# Substitutions in a nanobody directed at a fibronectin type-III domain of usherin

The target is a fibronectin type-III domain of human usherin: GVQPPVVTVLEPDAVQVTWKPPLIQNGDILSYEIHMPDPHITLTNVTSAVLSQKVTHLIPFTNYSVTIVACSGGNGYLGGCTESLPTYVTTHPT

The starting nanobody, numbered sequentially along its chain, is: QVQLVESGGALVQPGGSLRLSCAASGFTSSLRAMRWYRQAPGKEREWVAAITIRGGYTTYEDSVKGRFTISRDDARNTVYLQMNSLKPEDTAVYYCAAQAPGINRRLDEDSENLHWGQGTQVTVSS

A model of the two together, with the target as the first chain:
């Protein structure tokens, strides 16, 4: 599966999310998604070449959950997706 | 290119129910979320509901929470909006929109990278 990401607070409204490819892969990873479903659902979609991404427009002094979704499809984008366990982070106050 | 076709709009009585459909075709493999918007006469288009393609996370505008349900059928590339307990203020043209990949895309805010359908009219009138 996918390990939980490492999340570093950069600014009151921004974090850096860093992750690793899944330990066991059933085909090439095509994409990663950063899911932040609480308190507001936020999606960040990147190619499989990206393993670290800044996420902005966050609310200061707010607890967020952060998961990584790795999607493989082999050719044709029909493979499964695997979601990590969450990492919780609290943004800084302004 | 992505094409979206809404259907299911109708005239219904207050308290009634209606299910809207949005069929997606074309280059759909890149889509990441689907949304419903509505535009009442003389008003700006407003966001109503959204669902992620992966994970099926849903979110709703406050005035429709508990009454509307967004869902998706992966096999048919179709998203639905089940609307219950309809009120006259729900009268609007309802638009389906598809979210392309991007950075920092909150589903409860407007987005610049949306593909839009043509809309379907819902009228709630006694």
């Amino acid at each position: 599966g996918v390990q939980p990401p490492v999340v570093t607070v950069l600014e009151p409204d921004a974090v850096q999310v860093t992750w690793k490819p899944p330990l066991i892969q059933n085909g090439d990873i095509l994409s990663y998604e950063i899911h932040m479903p609480d308190p507001h659902i936020t999606l960040t979609n990147v190619t499989s070449a990206v393993l670290s991404q800044k996420v902005t427009h966050l609310i200061p002094f707010t607890n967020y959950s952060v998961t990584i979704v790795a999607c493989s499809g082999g050719n044709g984008y029909l493979g499964g997706c695997t979601e990590s366990l969450p990492t919780y982070v609290t943004t800084h106050p302004t | 290119q992505v094409q979206l076709v809404e259907s299911g709009g109708a005239l219904v009585q207050p308290g009634g129910s209606l299910r809207l459909s949005c069929a997606a075709s074309g280059f759909t493999s890149s889509l990441r979320a689907m949304r419903w918007y509505r535009q009442a006469p003389g008003k700006e288009r407003e966001w109503v509901a959204a669902i992620t393609i992966r994970g099926g996370y849903t979110t709703y505008e406050d005035s429709v929470k508990g009454r509307f349900t967004i869902s998706r059928d992966d096999a048919r590339n179709t998203v639905y909006l089940q609307m219950n307990s309809l009120k006259p203020e729900d009268t609007a043209v309802y638009y389906c929109a598809a979210q392309a990949p991007g950075i920092n895309r909150r589903l409860d805010e407007d987005s610049e990278n949306l593909h839009w359908g043509q809309g379907t009219q819902v009228t709630v009138s006694s």

Every structure and binding effect described here is computed rather than measured.

(1) In terms of binding the target, p.Asn104Gln in CDR3 presumably makes the nanobody inferior to the starting design. Asn104 lies against target Val55 and Thr56, hydrogen-bonds to Thr56 and its backbone, and uses its own backbone to bond with target Thr44. The mutant cannot be placed reliably, but glutamine's extra methylene may push the amide beyond its partners.

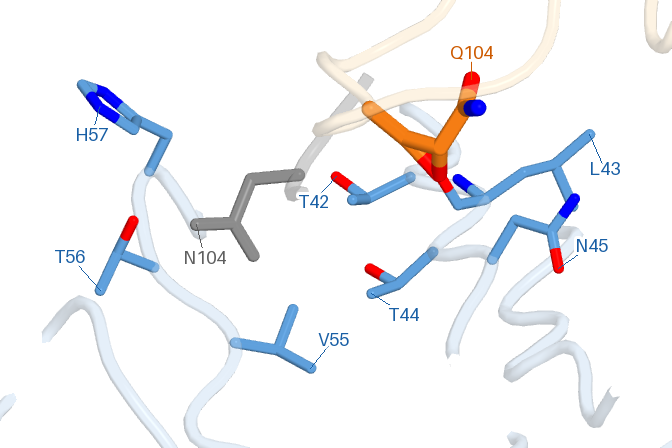
Substitution p.Asn104Gln near target Thr44, Val55 and Thr56, with the old side chain gray, the new one orange and target residues blue. Dashes in these pictures mark polar contacts in a single prediction; the text goes by what most predictions agree on, which may be fewer bonds.

(2) The substitution p.Asn104Leu can be called a predicted loss for binding. Its docking is also uncertain. Leucine is close to asparagine in size, which suggests that filling the space beside target Thr56 cannot replace hydrogen bonding.

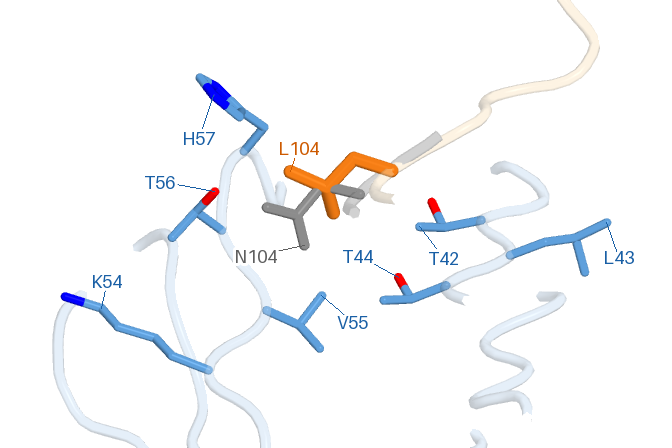
Substitution p.Asn104Leu beside target Thr44, Val55 and Thr56.

(3) On a first reading of the prediction, p.Asn104Ser seems to hurt binding. No dependable arrangement emerges, although serine is plausibly too short to reproduce the bonds to target Thr56. The starting sequence remains the working design.

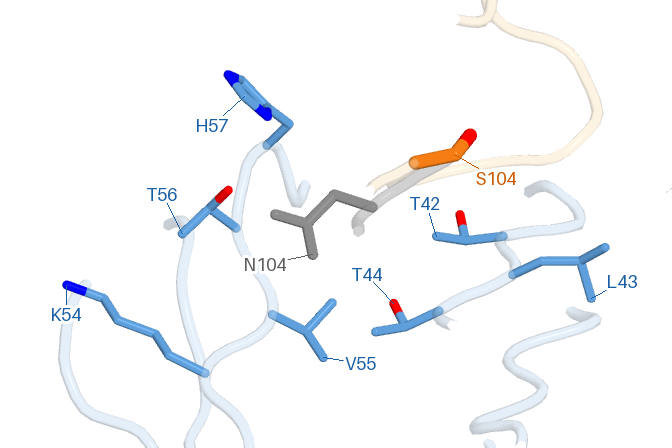
The p.Asn104Ser mutant laid onto the earlier pose, near target Thr44, Val55 and Thr56.

(4) As far as predicted binding goes, p.Arg54Trp in CDR2 is highly beneficial. Arg54 touches target Glu33, Tyr77 and Cys81, whereas tryptophan rests against Val69, Cys81 and Glu83. Its broad, rigid ring probably covers the nonpolar valine and cysteine better than a flexible, charged chain does. This mutant becomes the working design.

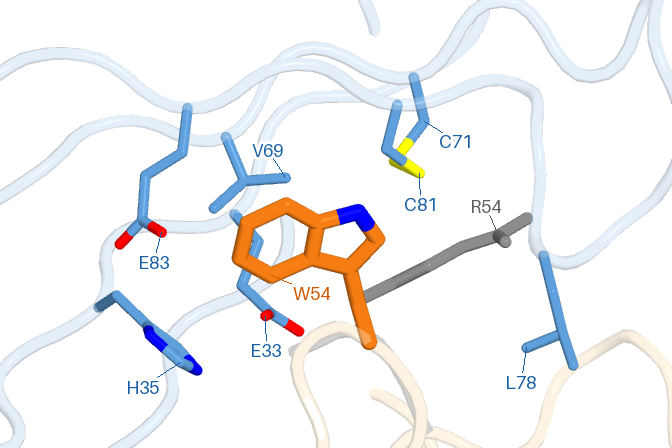
Substitution p.Arg54Trp among target Glu33, Val69, Cys81 and Glu83.

(5) If p.Asn104Ser is tested alongside Trp54, it is expected to fall far behind the working design. Serine keeps the backbone hydrogen bond to target Thr44 but loses the contacts with Leu43, Val55 and Thr56, consistent with insufficient reach. New links from binder Arg32 to target Ser31 and Glu33 do not compensate.

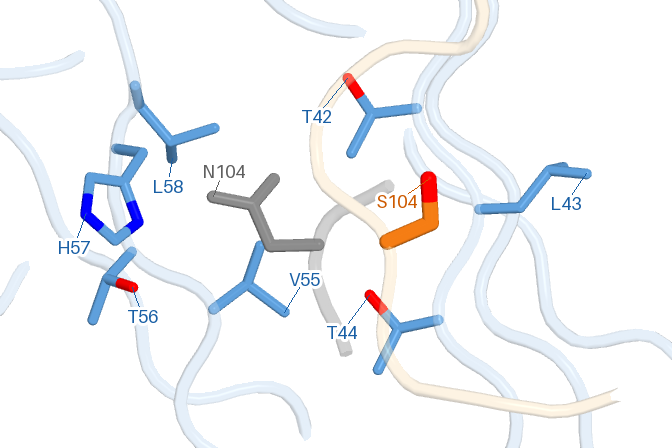
Substitution p.Asn104Ser beside target Leu43, Thr44, Val55 and Thr56.

(6) Set against the working design, the p.Trp54Lys mutant is predicted to bind far more weakly. Its position on the target is unresolved. Lysine, like arginine, is flexible and charged, and probably cannot replace the ring over target Val69 and Cys81, despite the nearby glutamates.

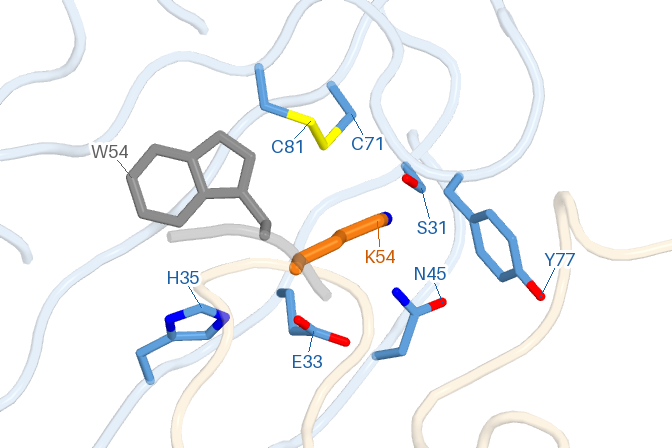
Substitution p.Trp54Lys near target Glu33, His35, Tyr77 and Cys81.

(7) With respect to binding, p.Arg32His in CDR1 presumably leaves the nanobody inferior to the working design. Histidine retains contact with target Asn45 and adds hydrogen bonds to it and Glu33, while binder Tyr57 replaces Thr59 against target Ile41. These contacts do not explain the decline.

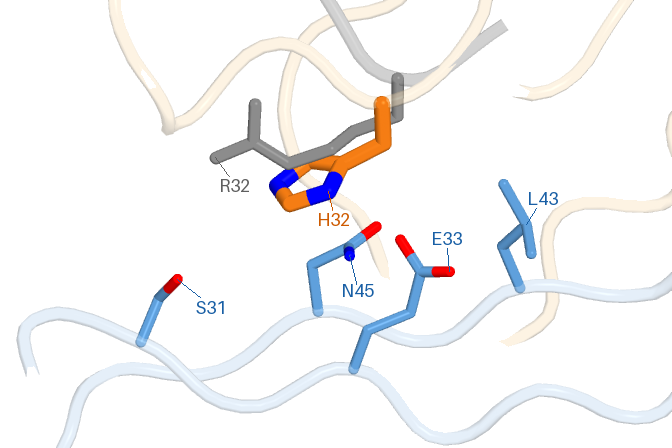
Substitution p.Arg32His beside target Glu33 and Asn45.

(8) The CDR3 substitution p.Asp108Ser counts as a large predicted loss. Asp108 touches and hydrogen-bonds to target His40, whereas serine finds no lasting partner. Binder Arg106 also loses its hydrogen bond to His40, so the carboxylate may help organize both side chains around the histidine.

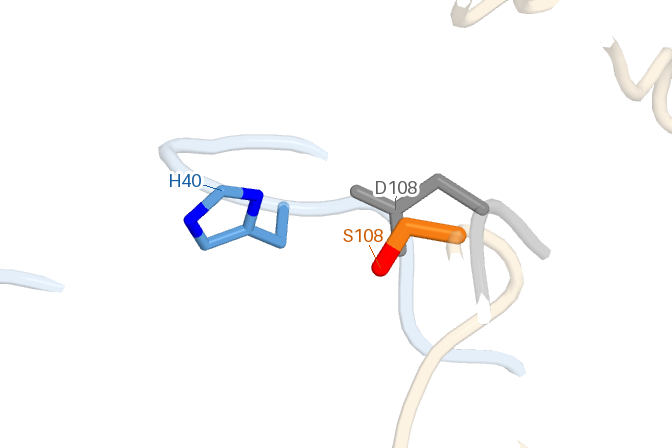
Substitution p.Asp108Ser next to target His40.

(9) At first sight, p.Asn104Gly seems to hurt modelled binding. Glycine preserves only the backbone bond to target Thr44, and binder Arg106 and Asp108 each lose an interaction with target His40. With longer, nonpolar and smaller replacements all faring worse, asparagine appears to supply both suitable length and suitable polarity.

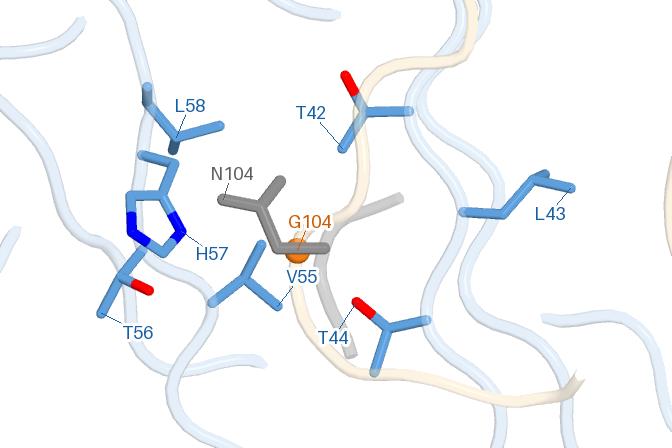
Substitution p.Asn104Gly near target Thr44, Val55 and Thr56.

(10) Where predicted binding is concerned, p.Arg106Lys in CDR3 is severely detrimental. Lysine gives up target His40 and bonds to the backbone of target His57. The nanobody shifts, and its Asn104 loses touch with target Val55 and its bond to the Thr56 backbone. Positive charge alone apparently cannot replace arginine's flat guanidinium group.

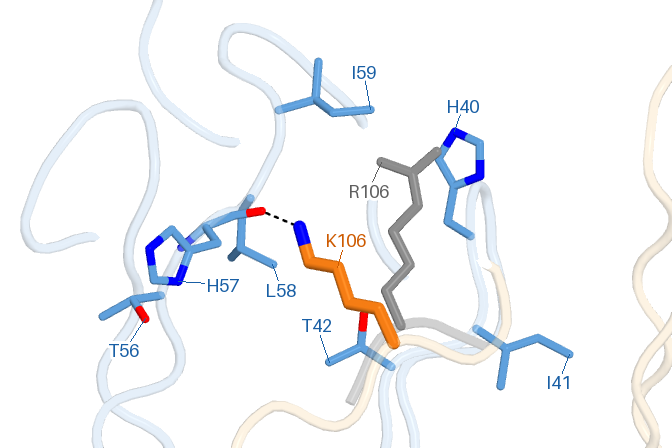
Substitution p.Arg106Lys near target His40, Thr56 and His57.

(11) Put to the test, p.Leu31Tyr in CDR1 is expected to trail the working design. Leu31 only grazes target Tyr77, and the larger tyrosine establishes no persistent contact. So small a change at the interface leaves the decline unexplained.

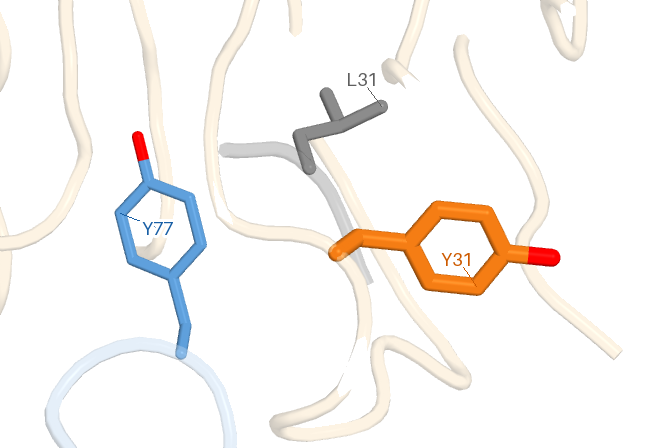
Substitution p.Leu31Tyr near target Tyr77.

(12) Compared with the working design, the p.Gly102Thr mutant has weaker computed binding. This CDR3 position keeps its backbone pairing with target Asn45 and even adds a hydrogen bond to it. The contacts offer no explanation, though a branched residue may strain a conformation that glycine adopts easily.

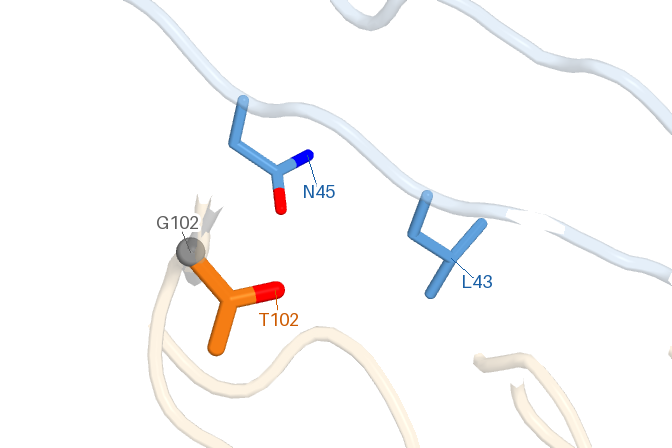
Substitution p.Gly102Thr beside target Leu43 and Asn45.

(13) In binding terms, p.Arg32Trp presumably yields a nanobody inferior to the working design. Tryptophan touches target Glu33 as well as Asn45, but the binder moves. Despite new contacts elsewhere, its Thr52, Thr59 and Pro101 separate from target Leu43, Ile41 and Asn45, respectively. Accommodating the ring may therefore cost more than it returns.

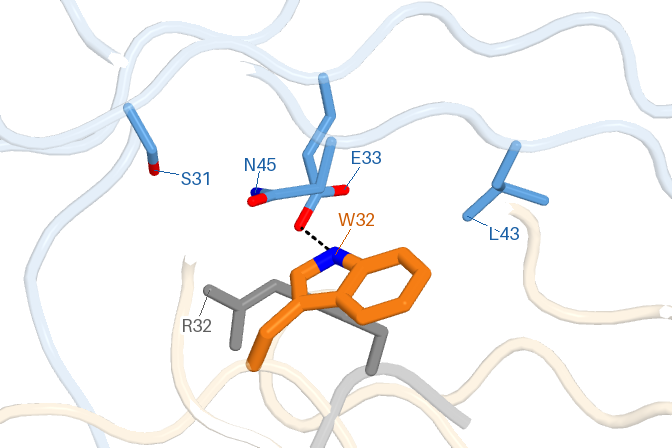
Substitution p.Arg32Trp among target Glu33, Leu43 and Asn45.

(14) The substitution p.Arg106Phe is best described as a heavy predicted loss. The mutant has no trustworthy placement. Phenylalanine is flat but cannot make arginine's hydrogen bond to target His40; together with the lysine result, this suggests that shape and polarity both matter.

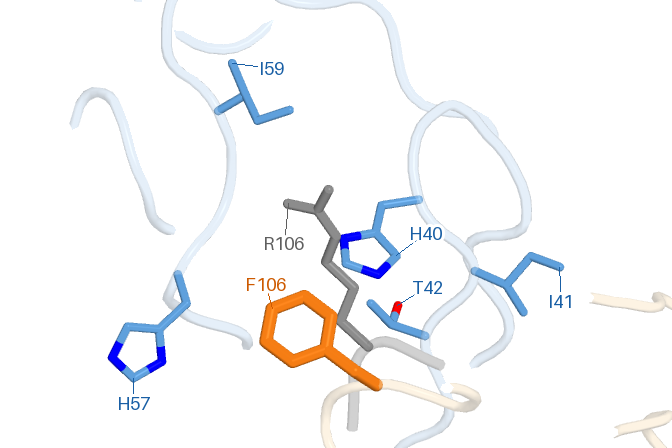
Substitution p.Arg106Phe near target His40, Thr42 and His57.

(15) In brief, p.Pro101Arg in CDR3 seems to hurt predicted binding greatly. Proline sits against target Asn45, whereas arginine makes no stable target contact. The proline ring may also hold the following binder residues in position to pair with the target strand.

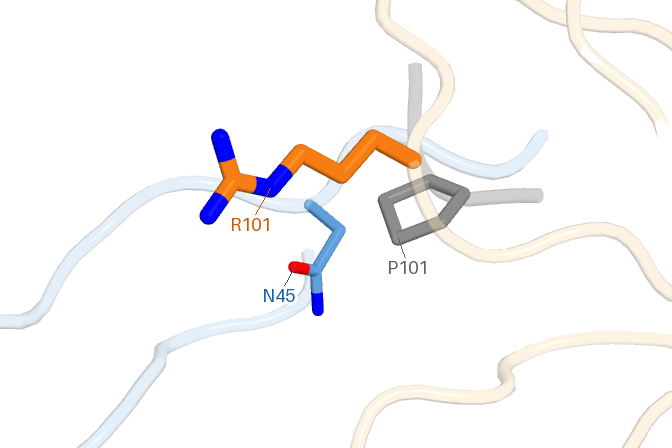
Substitution p.Pro101Arg next to target Asn45.

(16) As far as computed binding goes, p.Tyr57Lys in CDR2 is beneficial. Tyrosine leans on target His35 and Pro37, while lysine hydrogen-bonds to His35 and forms a salt bridge with target Glu83. A long, positive side chain plausibly suits this acidic neighborhood. Lys57 joins Trp54 in the working design.

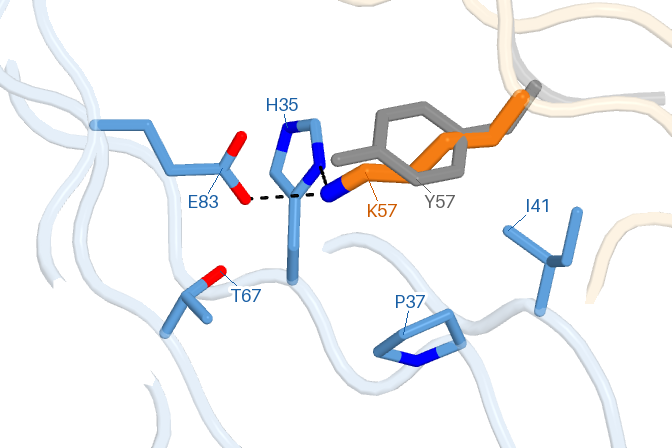
Substitution p.Tyr57Lys among target His35, Pro37 and Glu83.

(17) If p.Leu107Arg in CDR3 is tested, it is expected to finish far behind the working design. Leu107 pairs its backbone with target Ile41 and nestles against Ile41 and Leu43. The mutant's binding geometry is uncertain, but burying a charge on this hydrophobic patch is probably costly.

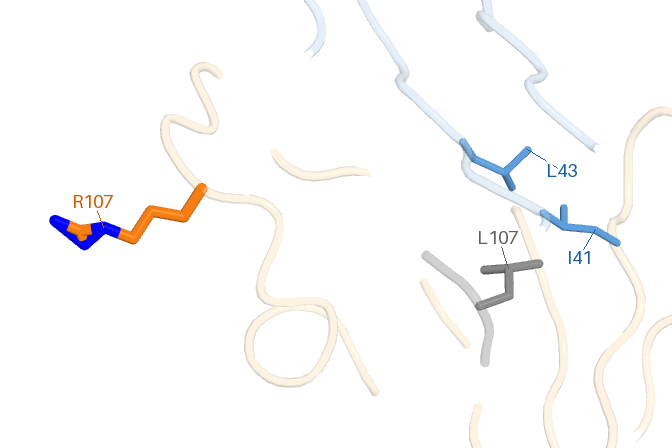
The p.Leu107Arg mutant laid onto the earlier pose, beside target Ile41 and Leu43.

(18) Relative to the working design, the p.Arg105Ile mutant is predicted to bind more tightly. Either residue at this CDR3 position pairs with the backbone of target Leu43, so isoleucine's preference for extended strands may be responsible. Elsewhere, binder Trp54 gains contact with target His35 and a hydrogen bond to Glu83, as binder Lys57 loses its links to both. Binder Arg106 also reaches target Thr42. Ile105 is carried forward.

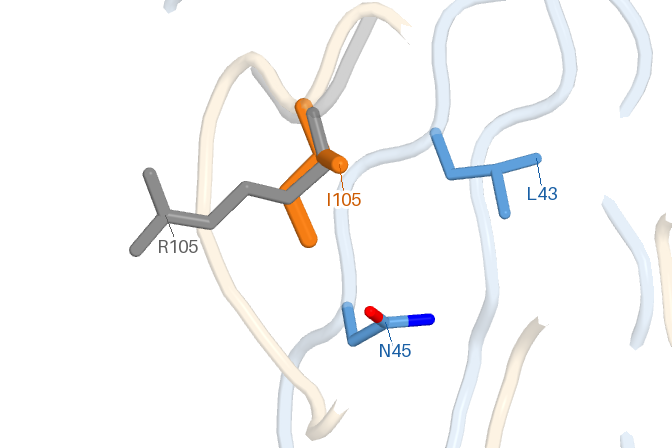
Substitution p.Arg105Ile beside target Leu43 and Asn45.

(19) In terms of binding the target, p.Trp54Phe presumably leaves the nanobody on par with the working design. Phenylalanine keeps the contacts with target His35, Val69, Cys81 and Glu83, but loses Gly76 and the hydrogen bond to Glu83. Aromatic coverage thus appears more important than that bond. Trp54 is retained.

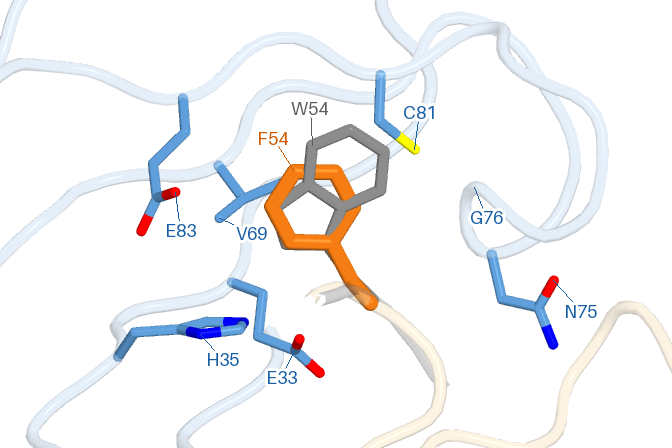
Substitution p.Trp54Phe among target His35, Val69, Cys81 and Glu83.

The highest-ranked design combines p.Arg54Trp, p.Tyr57Lys and p.Arg105Ile, and is predicted to bind far better than the start: QVQLVESGGALVQPGGSLRLSCAASGFTSSLRAMRWYRQAPGKEREWVAAITIWGGKTTYEDSVKGRFTISRDDARNTVYLQMNSLKPEDTAVYYCAAQAPGINIRLDEDSENLHWGQGTQVTVSS

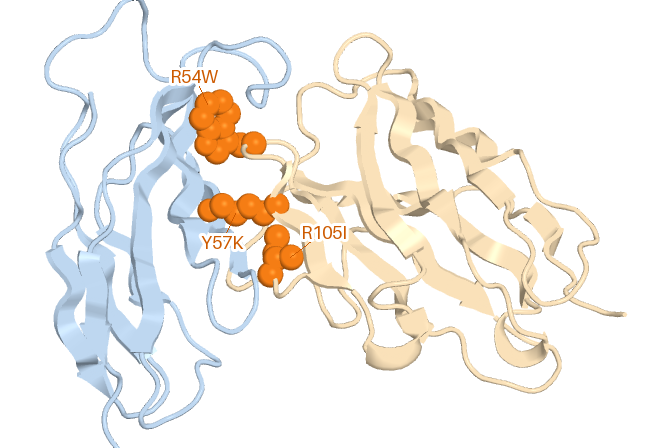
The final complex, with the target pale blue, the binder pale orange and the side chains that differ from the start as orange spheres.

For this target, the predictions favor a CDR3 that runs along target Ile41 to Asn45, pairing backbones through binder positions 102, 105 and 107. Within that loop they prefer proline at 101, glycine at 102, isoleucine over arginine at 105 and a hydrophobic leucine at 107. The polar requirements appear exacting: binder Asn104 toward target Thr56, and binder Arg106 and Asp108 around target His40.

In CDR2, the predictions favor tryptophan or phenylalanine at 54, covering target Val69 and Cys81, and lysine over tyrosine at 57, although its salt bridge does not persist in the final model. They argue against positive side chains at binder positions 54, 101 and 107, against the aromatic replacements tried at 31 and 32, and against even conservative substitutions at 104 and 106.